The target is a DUF5675 family protein from Fibrobacter, and the sequence used here may represent a single domain of it. Its site centres on a stretch of strand with nonpolar side chains, bordered by loops and a helix. The binder is a 68-residue minibinder.

Target sequence: MKFKRIHINIERKIFLPDRTIGWMKISREYLDTDLKTWRSREYDPQGHFVCYTMEPTVRTGPKVPGKTAIPAGTYQCIITHSKRFQRPLPLILNVPGFAGVRIHGGNRPEDTQGCILAAFKHDEKSNIIYQNATSKVIEYMTEDYNEATLTIINKR

Starting binder sequence: MKIQLFTEEQVADLERLIQLVAELARRPSEEAKRELREIIRRAREEGASEEQIEARREKIAAVLGEEV

All structures and binding changes described here are computed, and none has been measured in the laboratory.

Three parts of the starting binder meet the target. The N-terminal loop lies along target I78, I79, H81, P88, I138 and T142. Helix 1 covers target Q76, I78, L93 and N94, and helix 3 reaches target Y145 and E147. Swaps are always in the binder. Each trial is built on and compared with the reference, the best design up to that point, beginning with the starting binder.

Trial 1 introduces Q19R/R27E, and the predicted binding call is no change. Binder Q19 rests against target N94 and hydrogen bonds to it, whereas R19 only grazes it. Position 27 stays clear of the target in both forms. The binder shifts, bringing its F6 against target N146 and E147 and its I18 against target N94, which may offset the lost bond. Neither swap is kept.

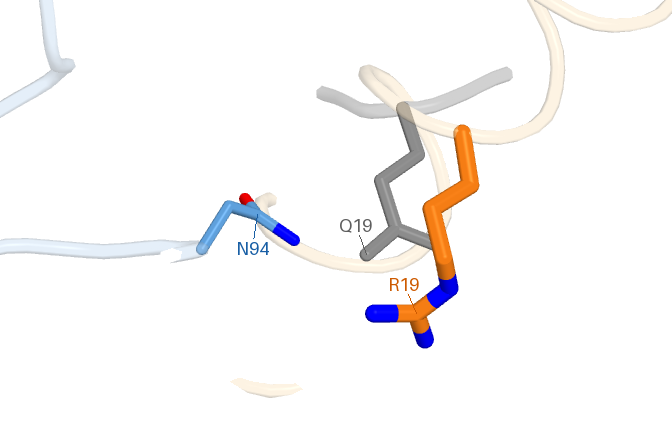
Q19R beside target N94, with the old side chain in gray, the new one in orange and target residues in blue. In every panel, a dashed line is a polar contact in that particular model; the text goes by what most predictions agree on, which may be fewer bonds.

Trial 2 tests the mutant E50A/Q52K, and predicted binding is enhanced. Position 50 has no lasting target contact before or after. Binder Q52 hydrogen bonds to the backbone of target Y145. K52 keeps that bond, adds another to the backbone of target D144, lies against target Y145 and E147, and forms a salt bridge with the latter. A long, positive side chain suits this acidic edge and is the likelier source of the gain, although the pair does not separate the swaps. Both enter the reference.

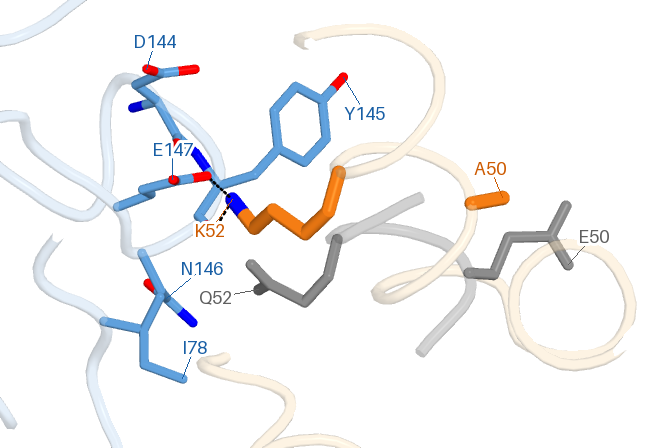
E50A/Q52K with target I78, D144, Y145, N146 and E147.

In trial 3, Q4Y/L5A appears to leave the modelled binder far worse at binding. In the reference, binder Q4 only brushes target N146, while L5 sits against target H81 and P88. The variant cannot be placed reliably, so its contacts are unknown. Alanine would remove most of the nonpolar surface facing those rings, but the bulky tyrosine may also contribute. The pair is dropped.

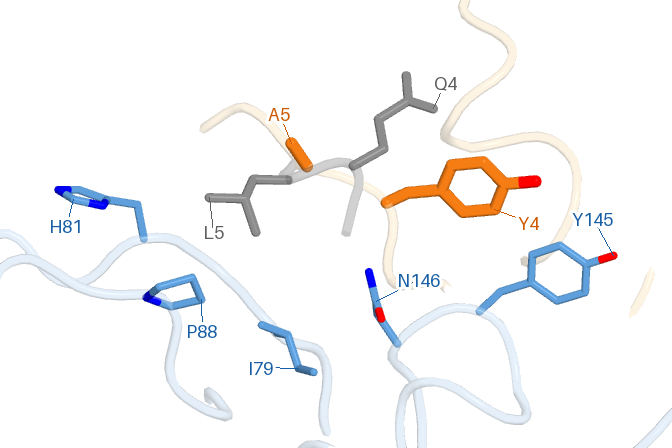
Q4Y/L5A laid onto the reference pose, near target H81, P88 and N146.

For the L5I/E15Q variant in trial 4, predicted affinity relative to the reference falls sharply. Binder E15 lies across target L93 and N94 and hydrogen bonds with the latter, with backbone atoms of both partners taking part. Glutamine retains its length but loses its charge, while isoleucine changes the shape presented to target H81 and P88. No dependable complex emerges, and either swap could be responsible. Neither is retained.

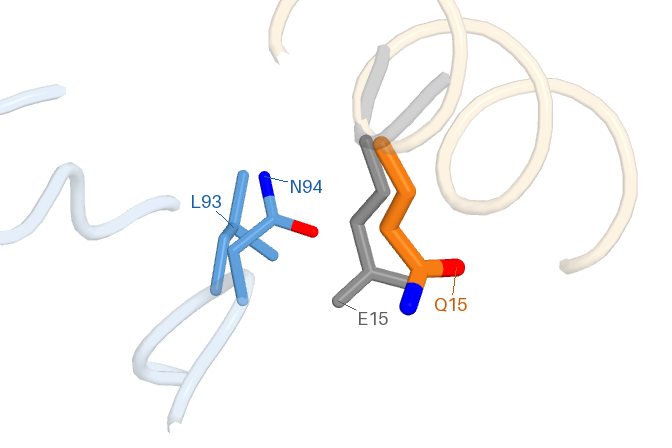
E15Q laid onto the reference pose, beside target L93 and N94.

For E8M in trial 5, the model expects binding to fall steeply. Binder E8, in helix 1, has no persistent target contact in the reference, and the variant has no well-defined placement. The contacts do not explain the loss, though the glutamate's charge may matter at longer range. E8 stays.

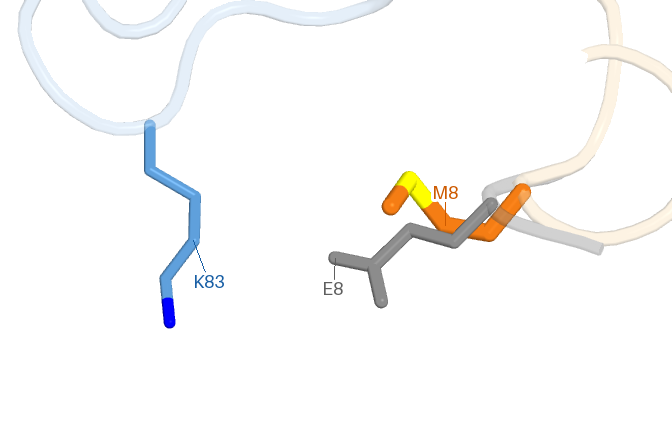
E8M near target K83.

Trial 6 introduces I3T/Q19H, and the predicted call is a large loss. Binder I3 lightly touches target T142 and N146, and Q19 hydrogen bonds to target N94. Threonine makes the loop more polar, and a histidine ring may not reproduce the reach of glutamine. With the variant's position unresolved, both explanations are tentative. The swaps are discarded.

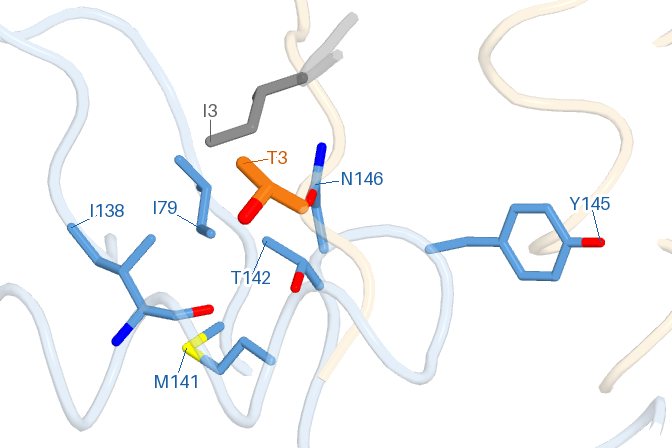
I3T laid onto the reference pose, near target I79, I138, T142 and N146.

Trial 7 tests the mutant E15Y/K52A, and predicted binding is greatly diminished. The pair alters two polar attachments at once: binder E15 at target N94, and binder K52 at target D144, Y145 and E147. Alanine cannot form the salt bridge, and tyrosine puts a large ring where a flexible acid was. The model finds no convincing arrangement, and the reference stands.

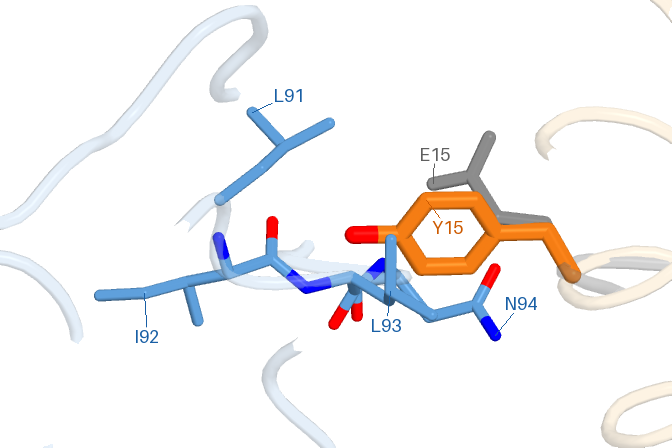
E15Y laid onto the reference pose, beside target L91, I92, L93 and N94.

In trial 8, L14I appears to leave the modelled binder much worse at binding. Binder L14 nestles against target I78 and L93, whereas the variant has no trustworthy docking position. Isoleucine has the same size and a similar hydrophobicity, but it branches nearer the backbone and is less favorable in a helix. The result suggests that this position depends on shape as well as nonpolar character. L14 is retained.

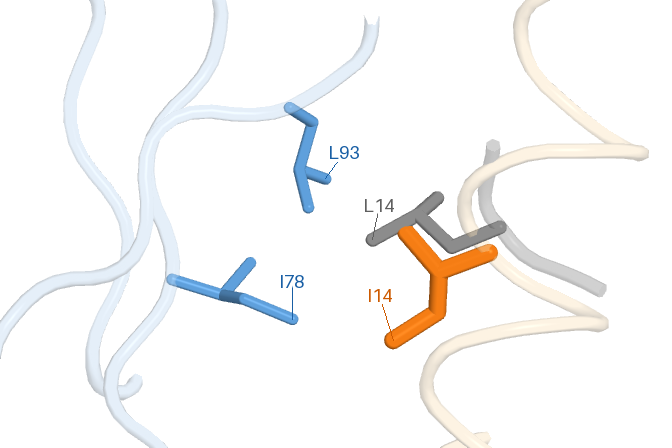
L14I with target I78 and L93.

For the I3V/L14S variant in trial 9, predicted affinity falls far below that of the reference. Valine shortens a loop residue that only skims target T142 and N146. Serine replaces the leucine facing target I78 and L93 with a small polar group. The complex is too uncertain to inspect. Given trial 8, position 14 is the stronger suspect, but I3V is not cleared. Both swaps are dropped.

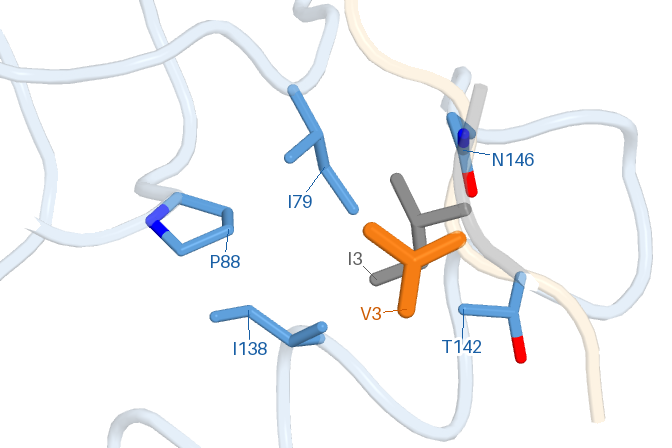
I3V laid onto the reference pose, near target I79, P88, T142 and N146.

For F6Y/V11G in trial 10, the model expects a steep fall in binding. Binder F6 and V11 both lean on target I78 in the reference, and the variant is not placed with any certainty. Tyrosine adds a hydroxyl near this nonpolar residue, while glycine removes a side chain and tends to loosen a helix. Either could disturb the cover over target I78. Neither is carried forward.

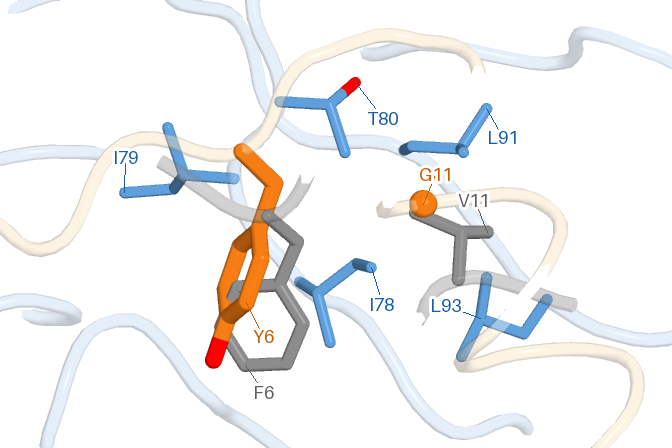
F6Y/V11G with target I78, I79, T80, L91 and L93.

Trial 11 introduces E8D/E15W, and the predicted call is a heavy loss. Aspartate keeps the charge at binder position 8, which has no regular contact, but shortens the side chain. Tryptophan is much bulkier than the E15 that fits against target L93 and N94, so crowding is plausible. However, no reliable complex is available, and position 8 is sensitive on its own in trial 5. The reference is unchanged.

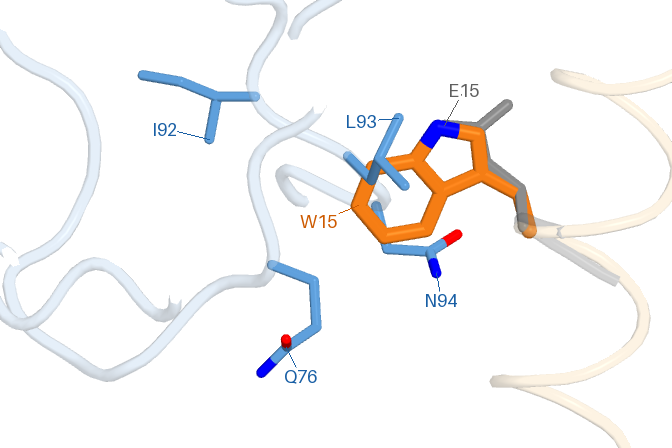
E15W laid onto the reference pose, beside target Q76, L93 and N94.

Trial 12 tests the mutant L14F, and predicted binding is diminished. Whereas binder L14 meets both target I78 and L93, F14 only grazes the latter. The backbone hydrogen bond from binder E15 to target N94 disappears, and a new bond from binder R56 to target Q76 evidently does not compensate. The ring probably keeps helix 1 from seating closely, consistent with a need for leucine's particular shape. The swap is not kept.

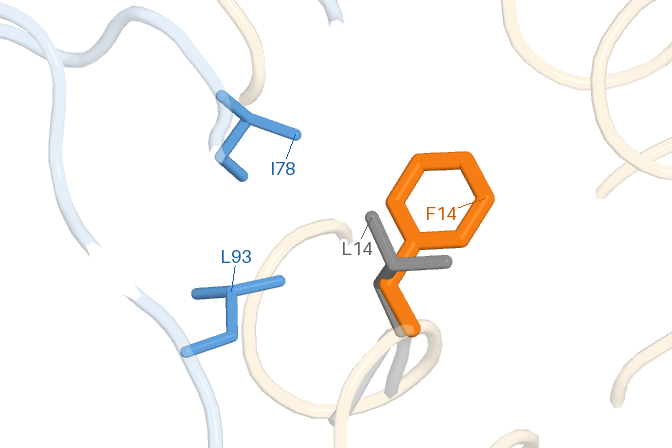
L14F with target I78 and L93.

In trial 13, V11R/E15L appears to leave the modelled binder far worse at binding. Arginine puts a long, charged group where binder V11 touches nonpolar target I78. Leucine might still cover target L93, but it lacks the polar end that binder E15 offers to target N94. The variant's placement is unreliable, so the two effects cannot be separated. Both swaps are set aside.

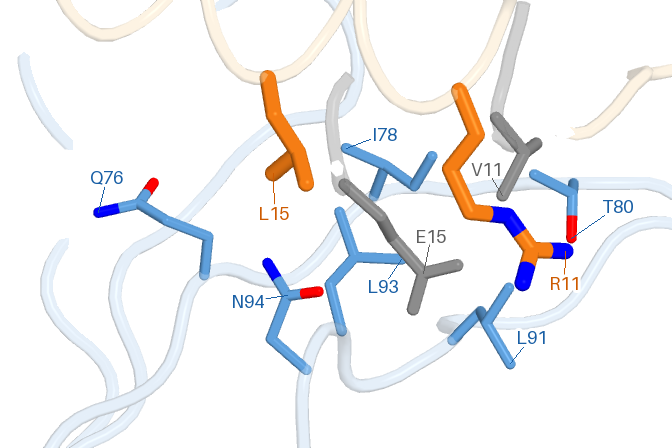
V11R/E15L with target I78, L91, L93 and N94.

For the M1L variant in trial 14, predicted affinity rises. Binder M1 makes only glancing contact with target T142 in the reference, whereas L1 settles against target I79, P88 and I138. The branched, less flexible leucine seems to fit this nonpolar cluster better and may hold down the end of the loop. M1L joins E50A/Q52K in the reference.

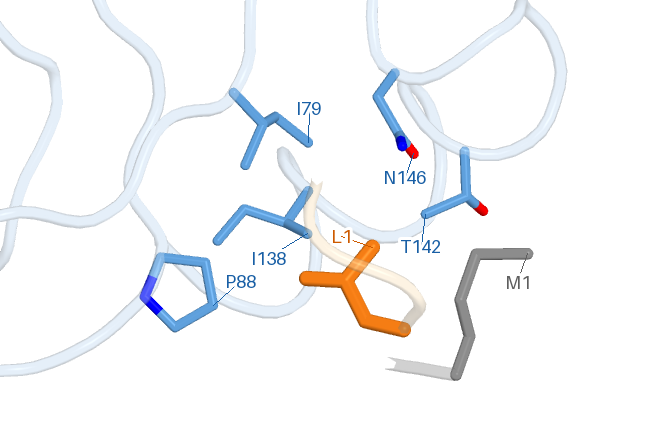
M1L near target I79, P88, I138 and T142, with the old binder laid onto the new pose.

For I60A in trial 15, the model expects binding to fall markedly. Neither residue at this helix 3 position has sustained contact with the target, yet the binder moves. Its I3 leaves target P88 for Y145 and its L5 gains target I79 and P88, while its F6 and Q19 no longer rest on target T80 and N94, respectively. The effect is presumably indirect, perhaps through weaker packing within the binder. I60 stays.

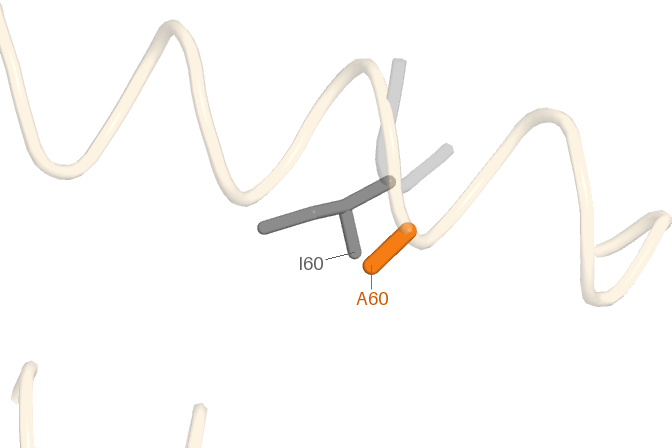
I60A, with no target residue close enough to be drawn.

Trial 16 introduces the reversion K52Q, and the predicted call is a loss. Binder K52 hydrogen bonds to the backbone of target Y145 and forms a salt bridge with target E147. With Q52, the binder adopts a different orientation in which the glutamine touches target I78 and bonds to the backbone of target I79. This single swap supports the inference from trial 2 that the lysine helps secure helix 3 at the acidic edge. K52 is retained.

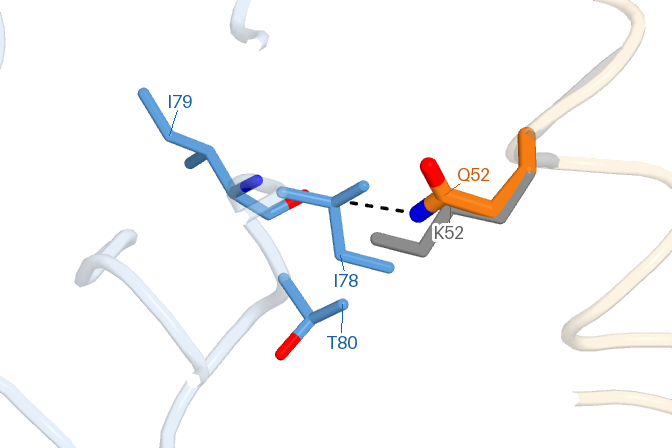
K52Q near target I78, I79 and T80, with the old binder laid onto the new pose.

Trial 17 tests the mutant F6L/Q19R, and predicted binding is enhanced. Binder F6 rests on target T80, but L6 has no lasting contact. Unlike in trial 1, R19 preserves both the hydrogen bond and the close contact with target N94. The loop rearranges, with binder L5 gaining target I79 and T80 and binder I3 moving from target P88 to Y145. The smaller residue at position 6 may permit this, but similar movements accompany the loss in trial 15, and neither swap is tested alone. Both are kept.

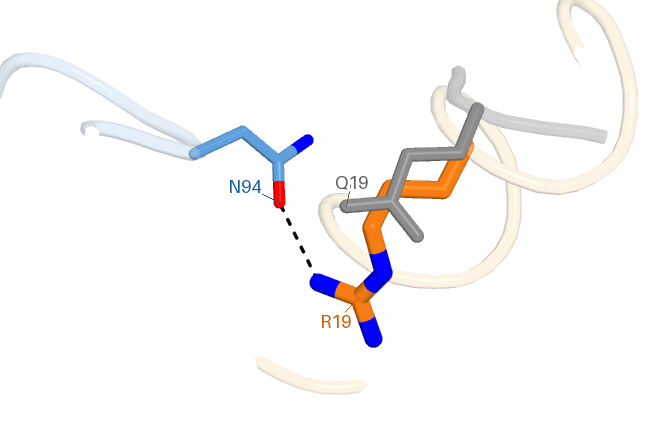
Q19R beside target N94.

The best design overall comes from trial 17 and carries M1L/F6L/Q19R/E50A/Q52K. It is predicted to bind far better than the starting binder, and its interface is modelled with confidence.

Final binder sequence: LKIQLLTEEQVADLERLIRLVAELARRPSEEAKRELREIIRRAREEGASAEKIEARREKIAAVLGEEV

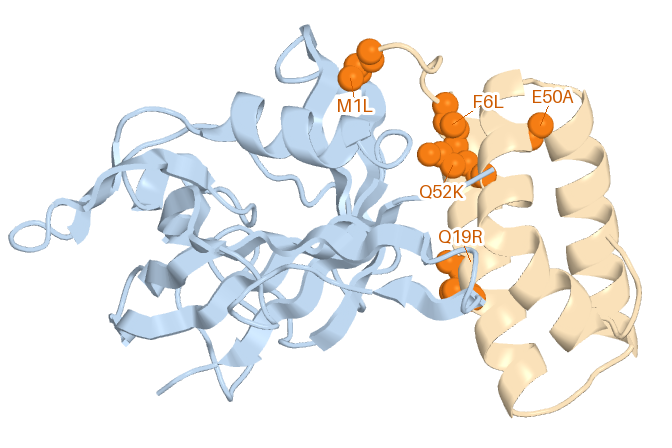
The whole final complex, with the target in pale blue, the binder in pale orange and side chains that differ from the start as orange spheres.

The predictions favor closely fitted nonpolar side chains over the target's strand surface. Leucine at binder position 1 suits target I79 and P88, and leucine at position 14 suits target I78 and L93, where isoleucine and phenylalanine each fare worse. Binder L5 covers target I79, T80, H81 and P88, while binder I3, V11 and I18 meet target Y145, I78 and Q76, respectively. The case for I3, L5 and V11 rests on contacts and paired swaps, and I18 is untested.

Around this surface, the predictions favor long polar or charged side chains. Binder K52, accompanied by R56, supplies positive charge to target E147. Binder E15 and either glutamine or arginine at position 19 hydrogen bond with target N94. Every variant lacking E15 fares much worse, although each also carries a second swap. Binder E8 forms a salt bridge with target K83 in the final complex, which may account for its earlier sensitivity. The changes to avoid are reshaping position 14, removing the charge at 8 or 52, and shrinking I60, which appears to support the interface without touching the target.